# Designing a minibinder against a bacterial Smr/MutS family protein

The target is a bacterial Smr/MutS family protein, or possibly one domain of it.

Target sequence: MITEPIAADDDALPDDALPLATELDLHHFLPRECADVVAEYVRAAQEAGMSVVRIIHGKGTGALRRTVHAVLERHPAVRAYRLADDRSGWGATLVELLPA

Starting binder sequence: SEEEKERAFAFFSQLSEEELEELARAFQQRMQEIYKAPDLSREEKKEGVRRVIRLMFMIVEYLQENQ

Predicted complex (target, then binder):
């Protein structure tokens, strides 16, 4: 399988050692915890100068995905977001960040 | 804070790039452990996760500046 398509410019290395903090995995959080975690993560990523991050929320019923998207929609650091079409399918969202 | 960042960078300078990557992975696991802790209030869990996220991105910043 080739590199992850959503981070082709800085994630050309397809290995299990994930790039530092370029992904936030929400699978183990309760839905009510996720809004604050996502907001803080995106803000911290912007302050760190990241251009793109990935938030893993799973496919499930879509409730977590909708929670994540609601936060991103109103977050001042977010330029755009879309569902990731990487090898994990649509269980993650790619987030493009405005510069800090 | 800038003082916290300076102390973190001094510590990071003692670690290899591979060790820093392992530390960042440990921080991601730490967030899950914080939410499992039965003795923390919701507010303490949020503050703990905020601190861990900040540390993870300090590692990223350190590596970007020091290759």
């Amino acid at each position: 399988m080739i590199t992850e398509p959503i981070a082709a410019d800085d994630d050309a290395l397809p290995d299990d050692a994930l790039p530092l903090a370029t992904e936030l995995d929400l699978h183990h959080f309760l839905p009510r915890e996720c809004a604050d975690v996502v907001a803080e993560y995106v803000r911290a990523a912007q302050e760190a100068g990241m251009s793109v991050v990935r938030i893993i929320h799973g496919k499930g019923t879509g409730a977590l995905r909708r929670t994540v998207h609601a936060v991103l929609e109103r977050h001042p650091a977010v330029r755009a977001y879309r569902l990731a079409d990487d090898r994990s399918g649509w269980g993650a969202t790619l987030v493009e960040l405005l510069p800090a | 804070s800038e003082e916290e960042k300076e102390r973190a960078f001094a510590f990071f300078s003692q670690l290899s790039e591979e060790e820093l990557e392992e530390l960042a992975r440990a921080f991601q696991q730490r967030m899950q452990e914080i939410y499992k802790a039965p003795d923390l209030s919701r507010e303490e869990k949020k503050e703990g996760v905020r601190r861990v996220i900040r540390l993870m991105f300090m590692i990223v910043e350190y590596l970007q500046e020091n290759q």

All structures and binding outcomes here are computed predictions rather than measurements.

## Mutant 1

What happens when the starting binder takes Y35W and F57L? The pair is predicted to impair binding. In helix 2, W35 keeps the tyrosine's contacts with target F29, E33 and V37 and adds D36. In helix 3, L57 still meets target A44, A45, A48 and M50 but loses A21 and Y41. Leucine may underfill this hydrophobic patch, though either mutation could be responsible.

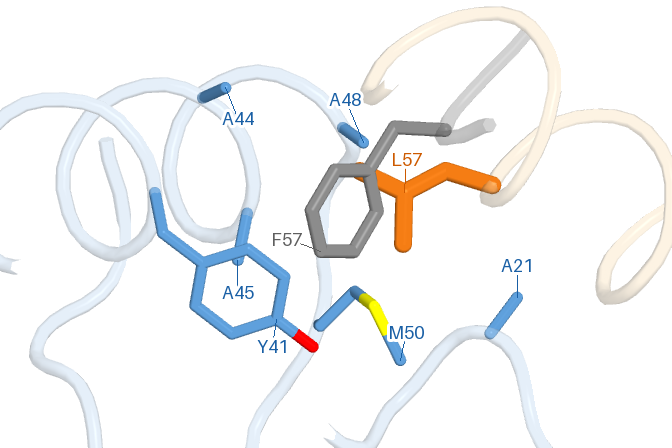
F57L near target A21, Y41, A44, A45, A48 and M50, with the old side chain gray, the new one orange and target residues blue. Only one of the repeated predictions is pictured each time, with dashes for its possible hydrogen bonds; some don't hold up in repeat predictions, and the text doesn't count them.

## Mutant 2

How does the binder fare with Q28F and V60A? It is a poorer predicted binder. Q28 only grazes target A21 and E23, whereas F28 rests against L24 and H28. A60 trades valine's light contacts with target L20, A21 and M50 for L18. Binder E21 and V49 also lose packing, which may offset the new contacts.

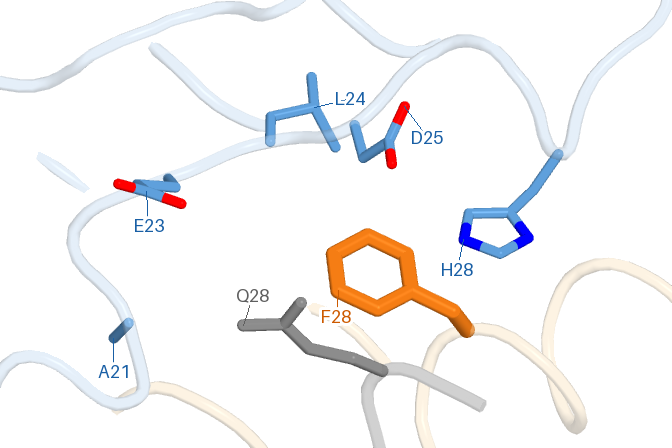
Q28F with target A21, E23, L24, D25 and H28.

## Mutant 3

What do M58Y and V60P do together? They are predicted to improve binding, and this mutant becomes the parent sequence. Position 58 makes no lasting target contact before or after. P60 settles against target M50, which valine only brushed, while binder F57 loses target A21. Proline's compact ring may suit the methionine, although proline usually strains a helix and its effect is not separated from that of M58Y.

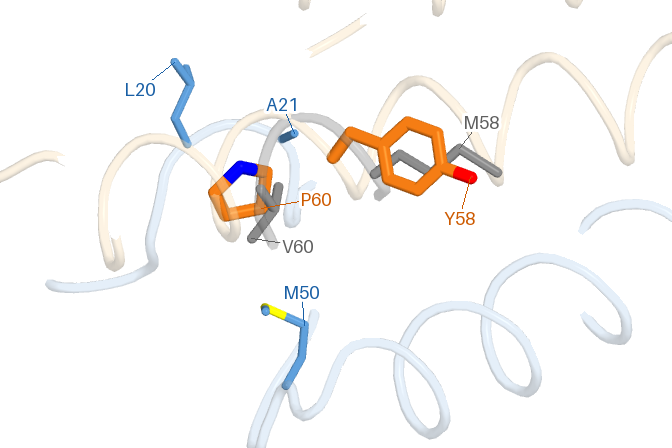
V60P and M58Y, with target L20, A21 and M50.

## Mutant 4

What follows from K36M and I53H? Predicted binding is severely impaired, and the binder cannot be placed reliably. In the parent sequence, K36 lightly touches target H28, and I53 lies against target E40 and Y41. A polar histidine ring may fit poorly in that space, but losing the lysine's charge could also matter.

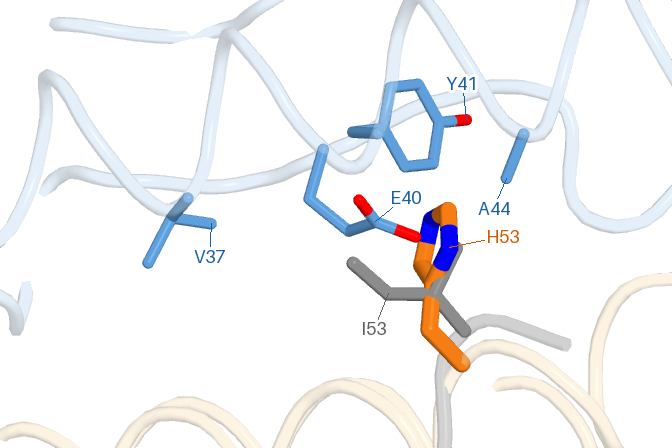
I53H laid onto the earlier design's pose, with target V37, E40, Y41 and A44.

## Mutant 5

What is the effect of V49D alone? This is a far poorer predicted binder, with no dependable docking position. Binder V49 makes only light contact with target V37, but aspartate would bring a negative charge to that nonpolar side chain, close to the acidic E40. Even a lightly touching position can apparently be sensitive to charge.

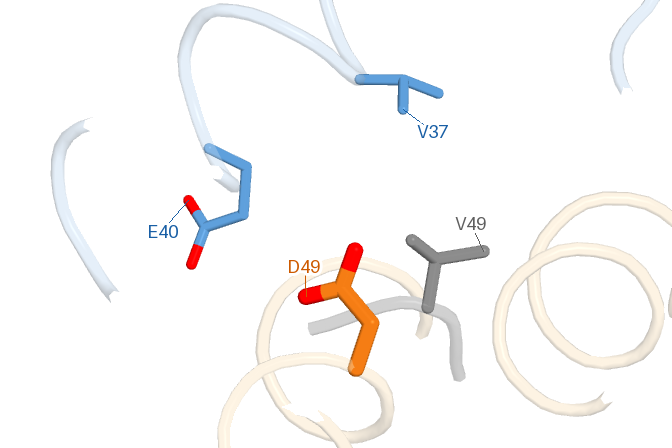
V49D with target V37 and E40.

## Mutant 6

How does I53A change the prediction? It is predicted to improve binding and joins the parent sequence. Isoleucine pressed against target E40 and Y41, while alanine just skims Y41 and A44. Binder K46 now reaches target E40, and binder R50 gains contact with R43 and a salt bridge to E47, although binder Q28 and I59 each lose a contact. The smaller side chain probably lets helix 3 sit more favorably.

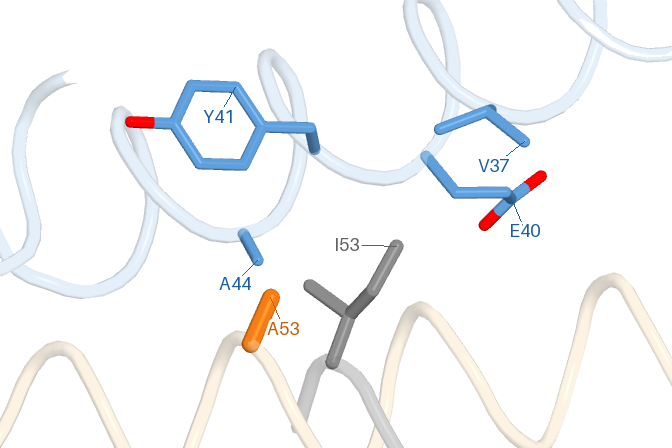
I53A with target V37, E40, Y41 and A44.

## Mutant 7

What comes of R42E? The mutation is predicted to impair binding greatly. Binder R42 forms a salt bridge with target D36, and glutamate replaces it with two negative charges close together. That repulsion likely outweighs the gains elsewhere, including a salt bridge from binder R50 to target E40.

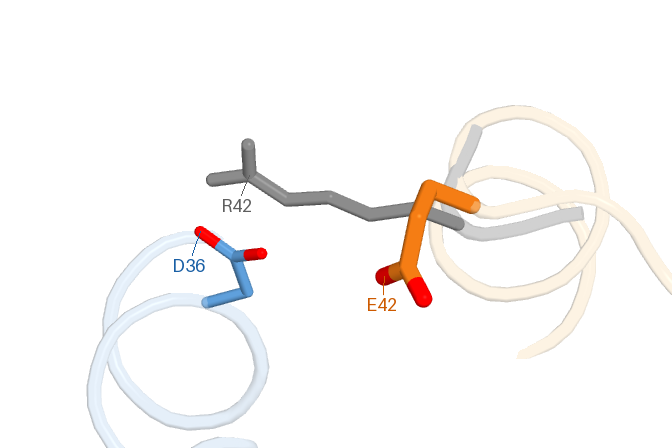
R42E with target D36.

## Mutant 8

How do R50M and F57S affect the binder? They make it a much poorer predicted binder, and its placement becomes uncertain. Binder R50 lay along target E40 and R43 and paired with E47, an ionic link methionine cannot make. F57 covered target T22, Y41, A44, A45, A48, M50 and V53, a largely nonpolar surface that small, polar serine could hardly fill. Either loss could be decisive.

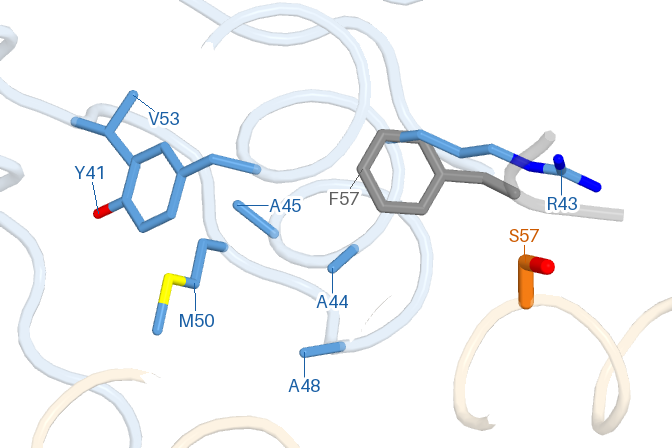
F57S with target Y41, R43, A44, A45, A48, M50 and V53.

## Mutant 9

What does K46F do? It is predicted to impair binding sharply, leaving no trustworthy model of the complex. Binder K46 lies against target D36 and E40. A flexible, positive lysine plausibly suits these two acids, whereas phenylalanine offers a rigid ring with no complementary charge.

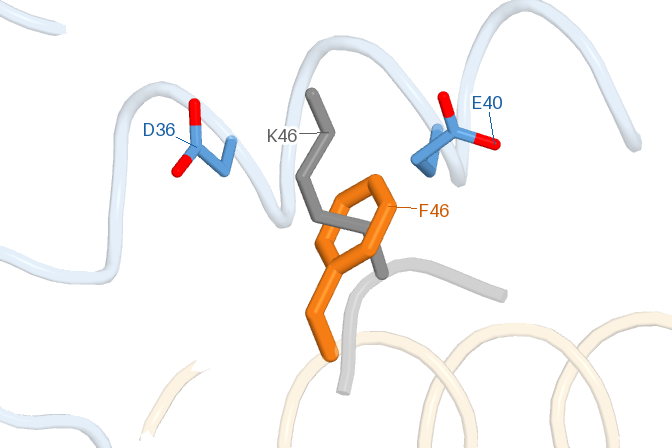
K46F with target D36 and E40.

## Mutant 10

What results from R50K and R54Q? The mutant is a poorer predicted binder. K50 keeps the charge but only grazes target E40, giving up arginine's contact with R43 and salt bridge to E47. Position 54 stays marginal, brushing target A44 before and both A44 and E47 afterward. Binder K46 and F57 also lose a contact each. Arginine's longer reach at position 50 may matter, though the mutations are not separated.

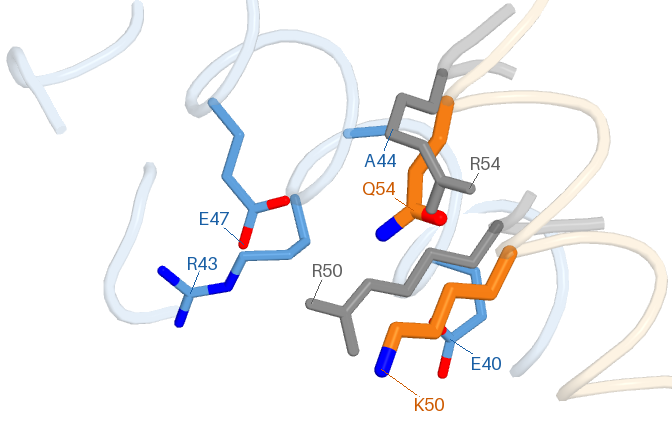
R50K and R54Q, with target E40, R43, A44 and E47.

## Mutant 11

How does the binder respond to F57Y and L63Y? Together they are predicted to impair binding heavily, and no reliable arrangement emerges. Binder L63 has no steady target contact in the parent sequence, while F57 is surrounded by target residues including Y41, A45 and V53. An added hydroxyl might crowd that site or lack a hydrogen-bond partner, but L63Y may contribute too.

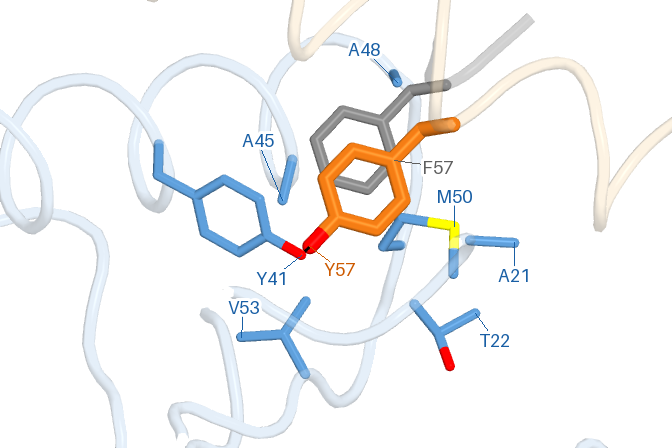
F57Y with target A21, T22, Y41, A45, A48, M50 and V53.

## Mutant 12

What happens with M31L and Q32L in helix 2? The result is a far poorer predicted binder. Like the residues they replace, L31 brushes target L24 and F29, and L32 rests on H28 and F29. Farther away, binder R50 switches its salt bridge from target E47 to E40. These modest contact changes do not explain so large a decline.

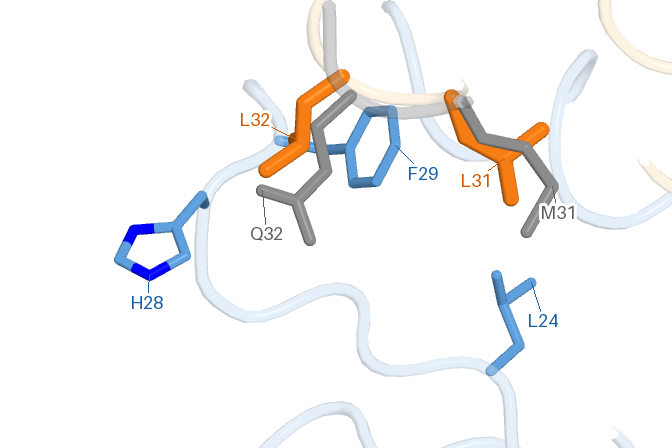
Q32L and M31L, with target L24, H28 and F29.

## Mutant 13

What is the outcome of R42Y and F57M? Predicted binding is strongly impaired. Y42 touches and hydrogen-bonds to target D36, but the salt bridge is gone. M57 retains target Y41, A44, A45 and M50 while losing T22, A48 and V53. Each replacement seems only a partial substitute, one lacking arginine's charge and the other phenylalanine's broad ring.

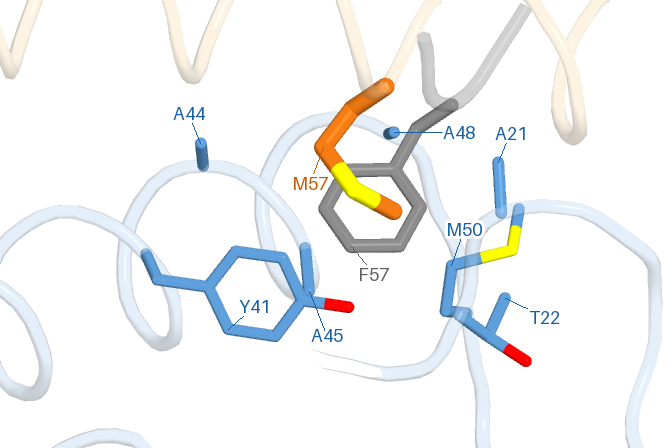
F57M with target A21, T22, Y41, A44, A45, A48 and M50.

## Mutant 14

What difference does R54L make? Predicted binding is essentially unchanged, and the mutation is not carried forward. Arginine only skimmed target A44, whereas leucine leans against E47 and A48. Meanwhile, binder R50 loses its packing with target E40. Position 54 appears not to need a positive charge, and extra contact there brings no clear benefit.

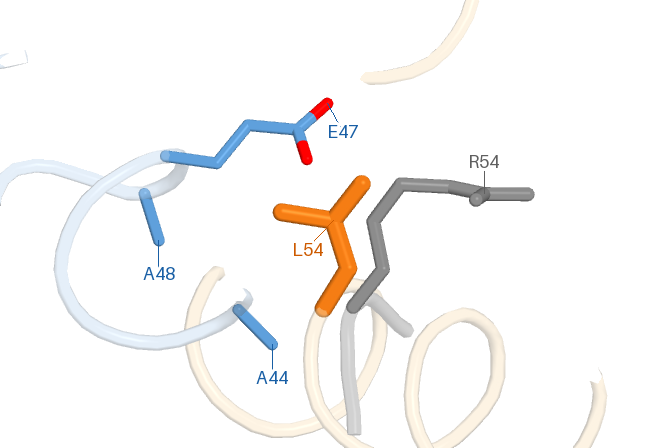
R54L with target A44, E47 and A48.

## Mutant 15

What do Y35M and Q64E bring? They yield a better predicted binder, which becomes the parent sequence. M35 meets the same target residues as tyrosine, F29, E33 and V37, and position 64 has no lasting contact in either form. Binder A24 and M31 gain packing with target A21 and F29, respectively, and binder Q28 hydrogen-bonds to the backbone of target D25. Flexible methionine may help helix 2 settle, though Q64E could share the credit.

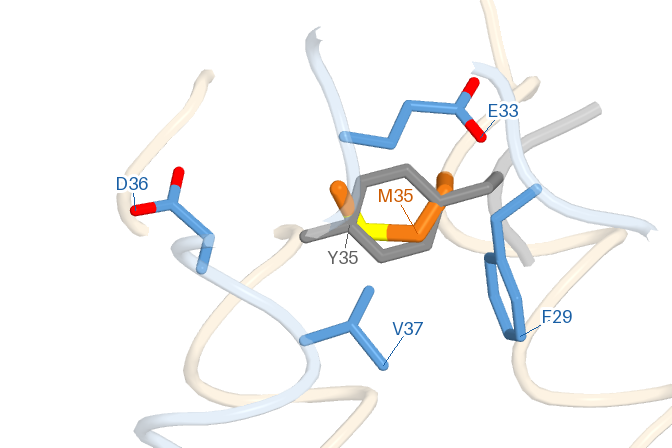
Y35M with target F29, E33, D36 and V37.

## Mutant 16

How do Q28F and F57I fare? They are predicted to impair binding drastically, and the binder's position is left unresolved. Binder Q28 now hydrogen-bonds to the backbone of target E23 and D25, which a phenylalanine side chain cannot do. The smaller, branched I57 probably also covers less of the patch around target Y41 and M50.

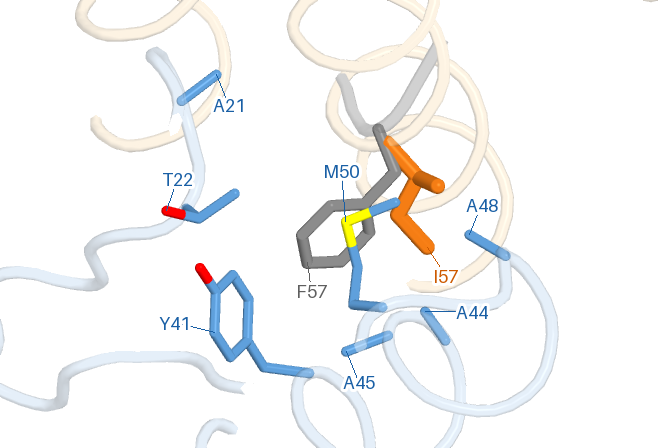
F57I laid onto the earlier design's pose, with target A21, T22, Y41, A44, A45, A48 and M50.

## Mutant 17

What changes with P60A and E61Q? Predicted binding stays about the same, so the parent sequence is kept. Proline nestled against target T22 and M50, whereas alanine only brushes these and A21. Q61 goes beyond glutamate's faint contact with target A48, hydrogen-bonding to its backbone and touching M50. The gain and loss may cancel, or both may be minor.

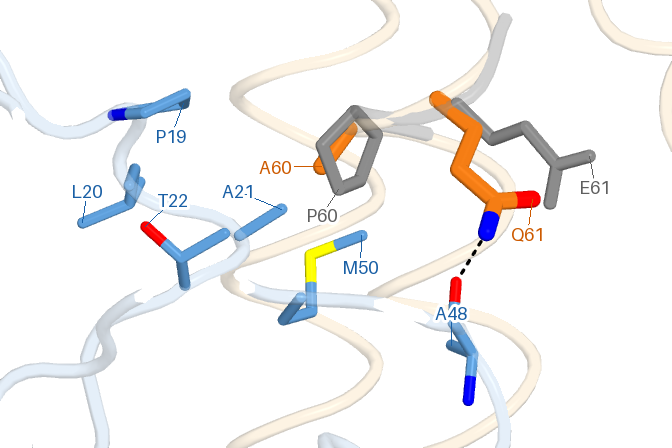
P60A and E61Q, with target P19, L20, A21, T22, A48 and M50.

## What this target wants from a binder

The best design is mutant 15, which carries Y35M, I53A, M58Y, V60P and Q64E. It is a far better predicted binder than the starting sequence, with a confidently modelled interface.

Final binder sequence: SEEEKERAFAFFSQLSEEELEELARAFQQRMQEIMKAPDLSREEKKEGVRRVARLMFYIPEYLEENQ

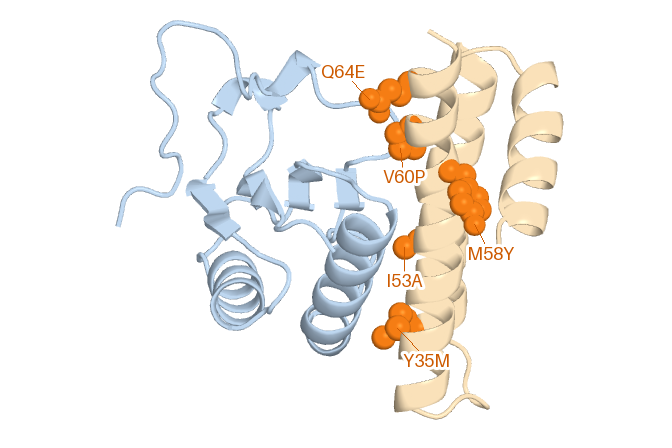
The final complex, with the target pale blue, the binder pale orange and side chains that differ from the start as orange spheres.

The predictions favor phenylalanine at binder position 57, filling the patch around target Y41, A44, A45, A48, M50 and V53. Every mutant replacing it fares worse, though each carries a second mutation. Nearby, they favor small A53 against target Y41 and nonpolar V49 against target V37.

Opposite the target's acidic D36, E40 and E47, the predictions favor long, positive side chains: binder R42, K46 and R50. In helix 2, the supporting evidence comes from paired mutations and points to Q28 for hydrogen bonds to the target backbone, with M31, Q32 and M35 around target F29. Binder positions 54, 60 and 61 appear more tolerant.

The clearest things to avoid, according to the predictions, are negative charge at binder positions 42 and 49 and phenylalanine in place of K46.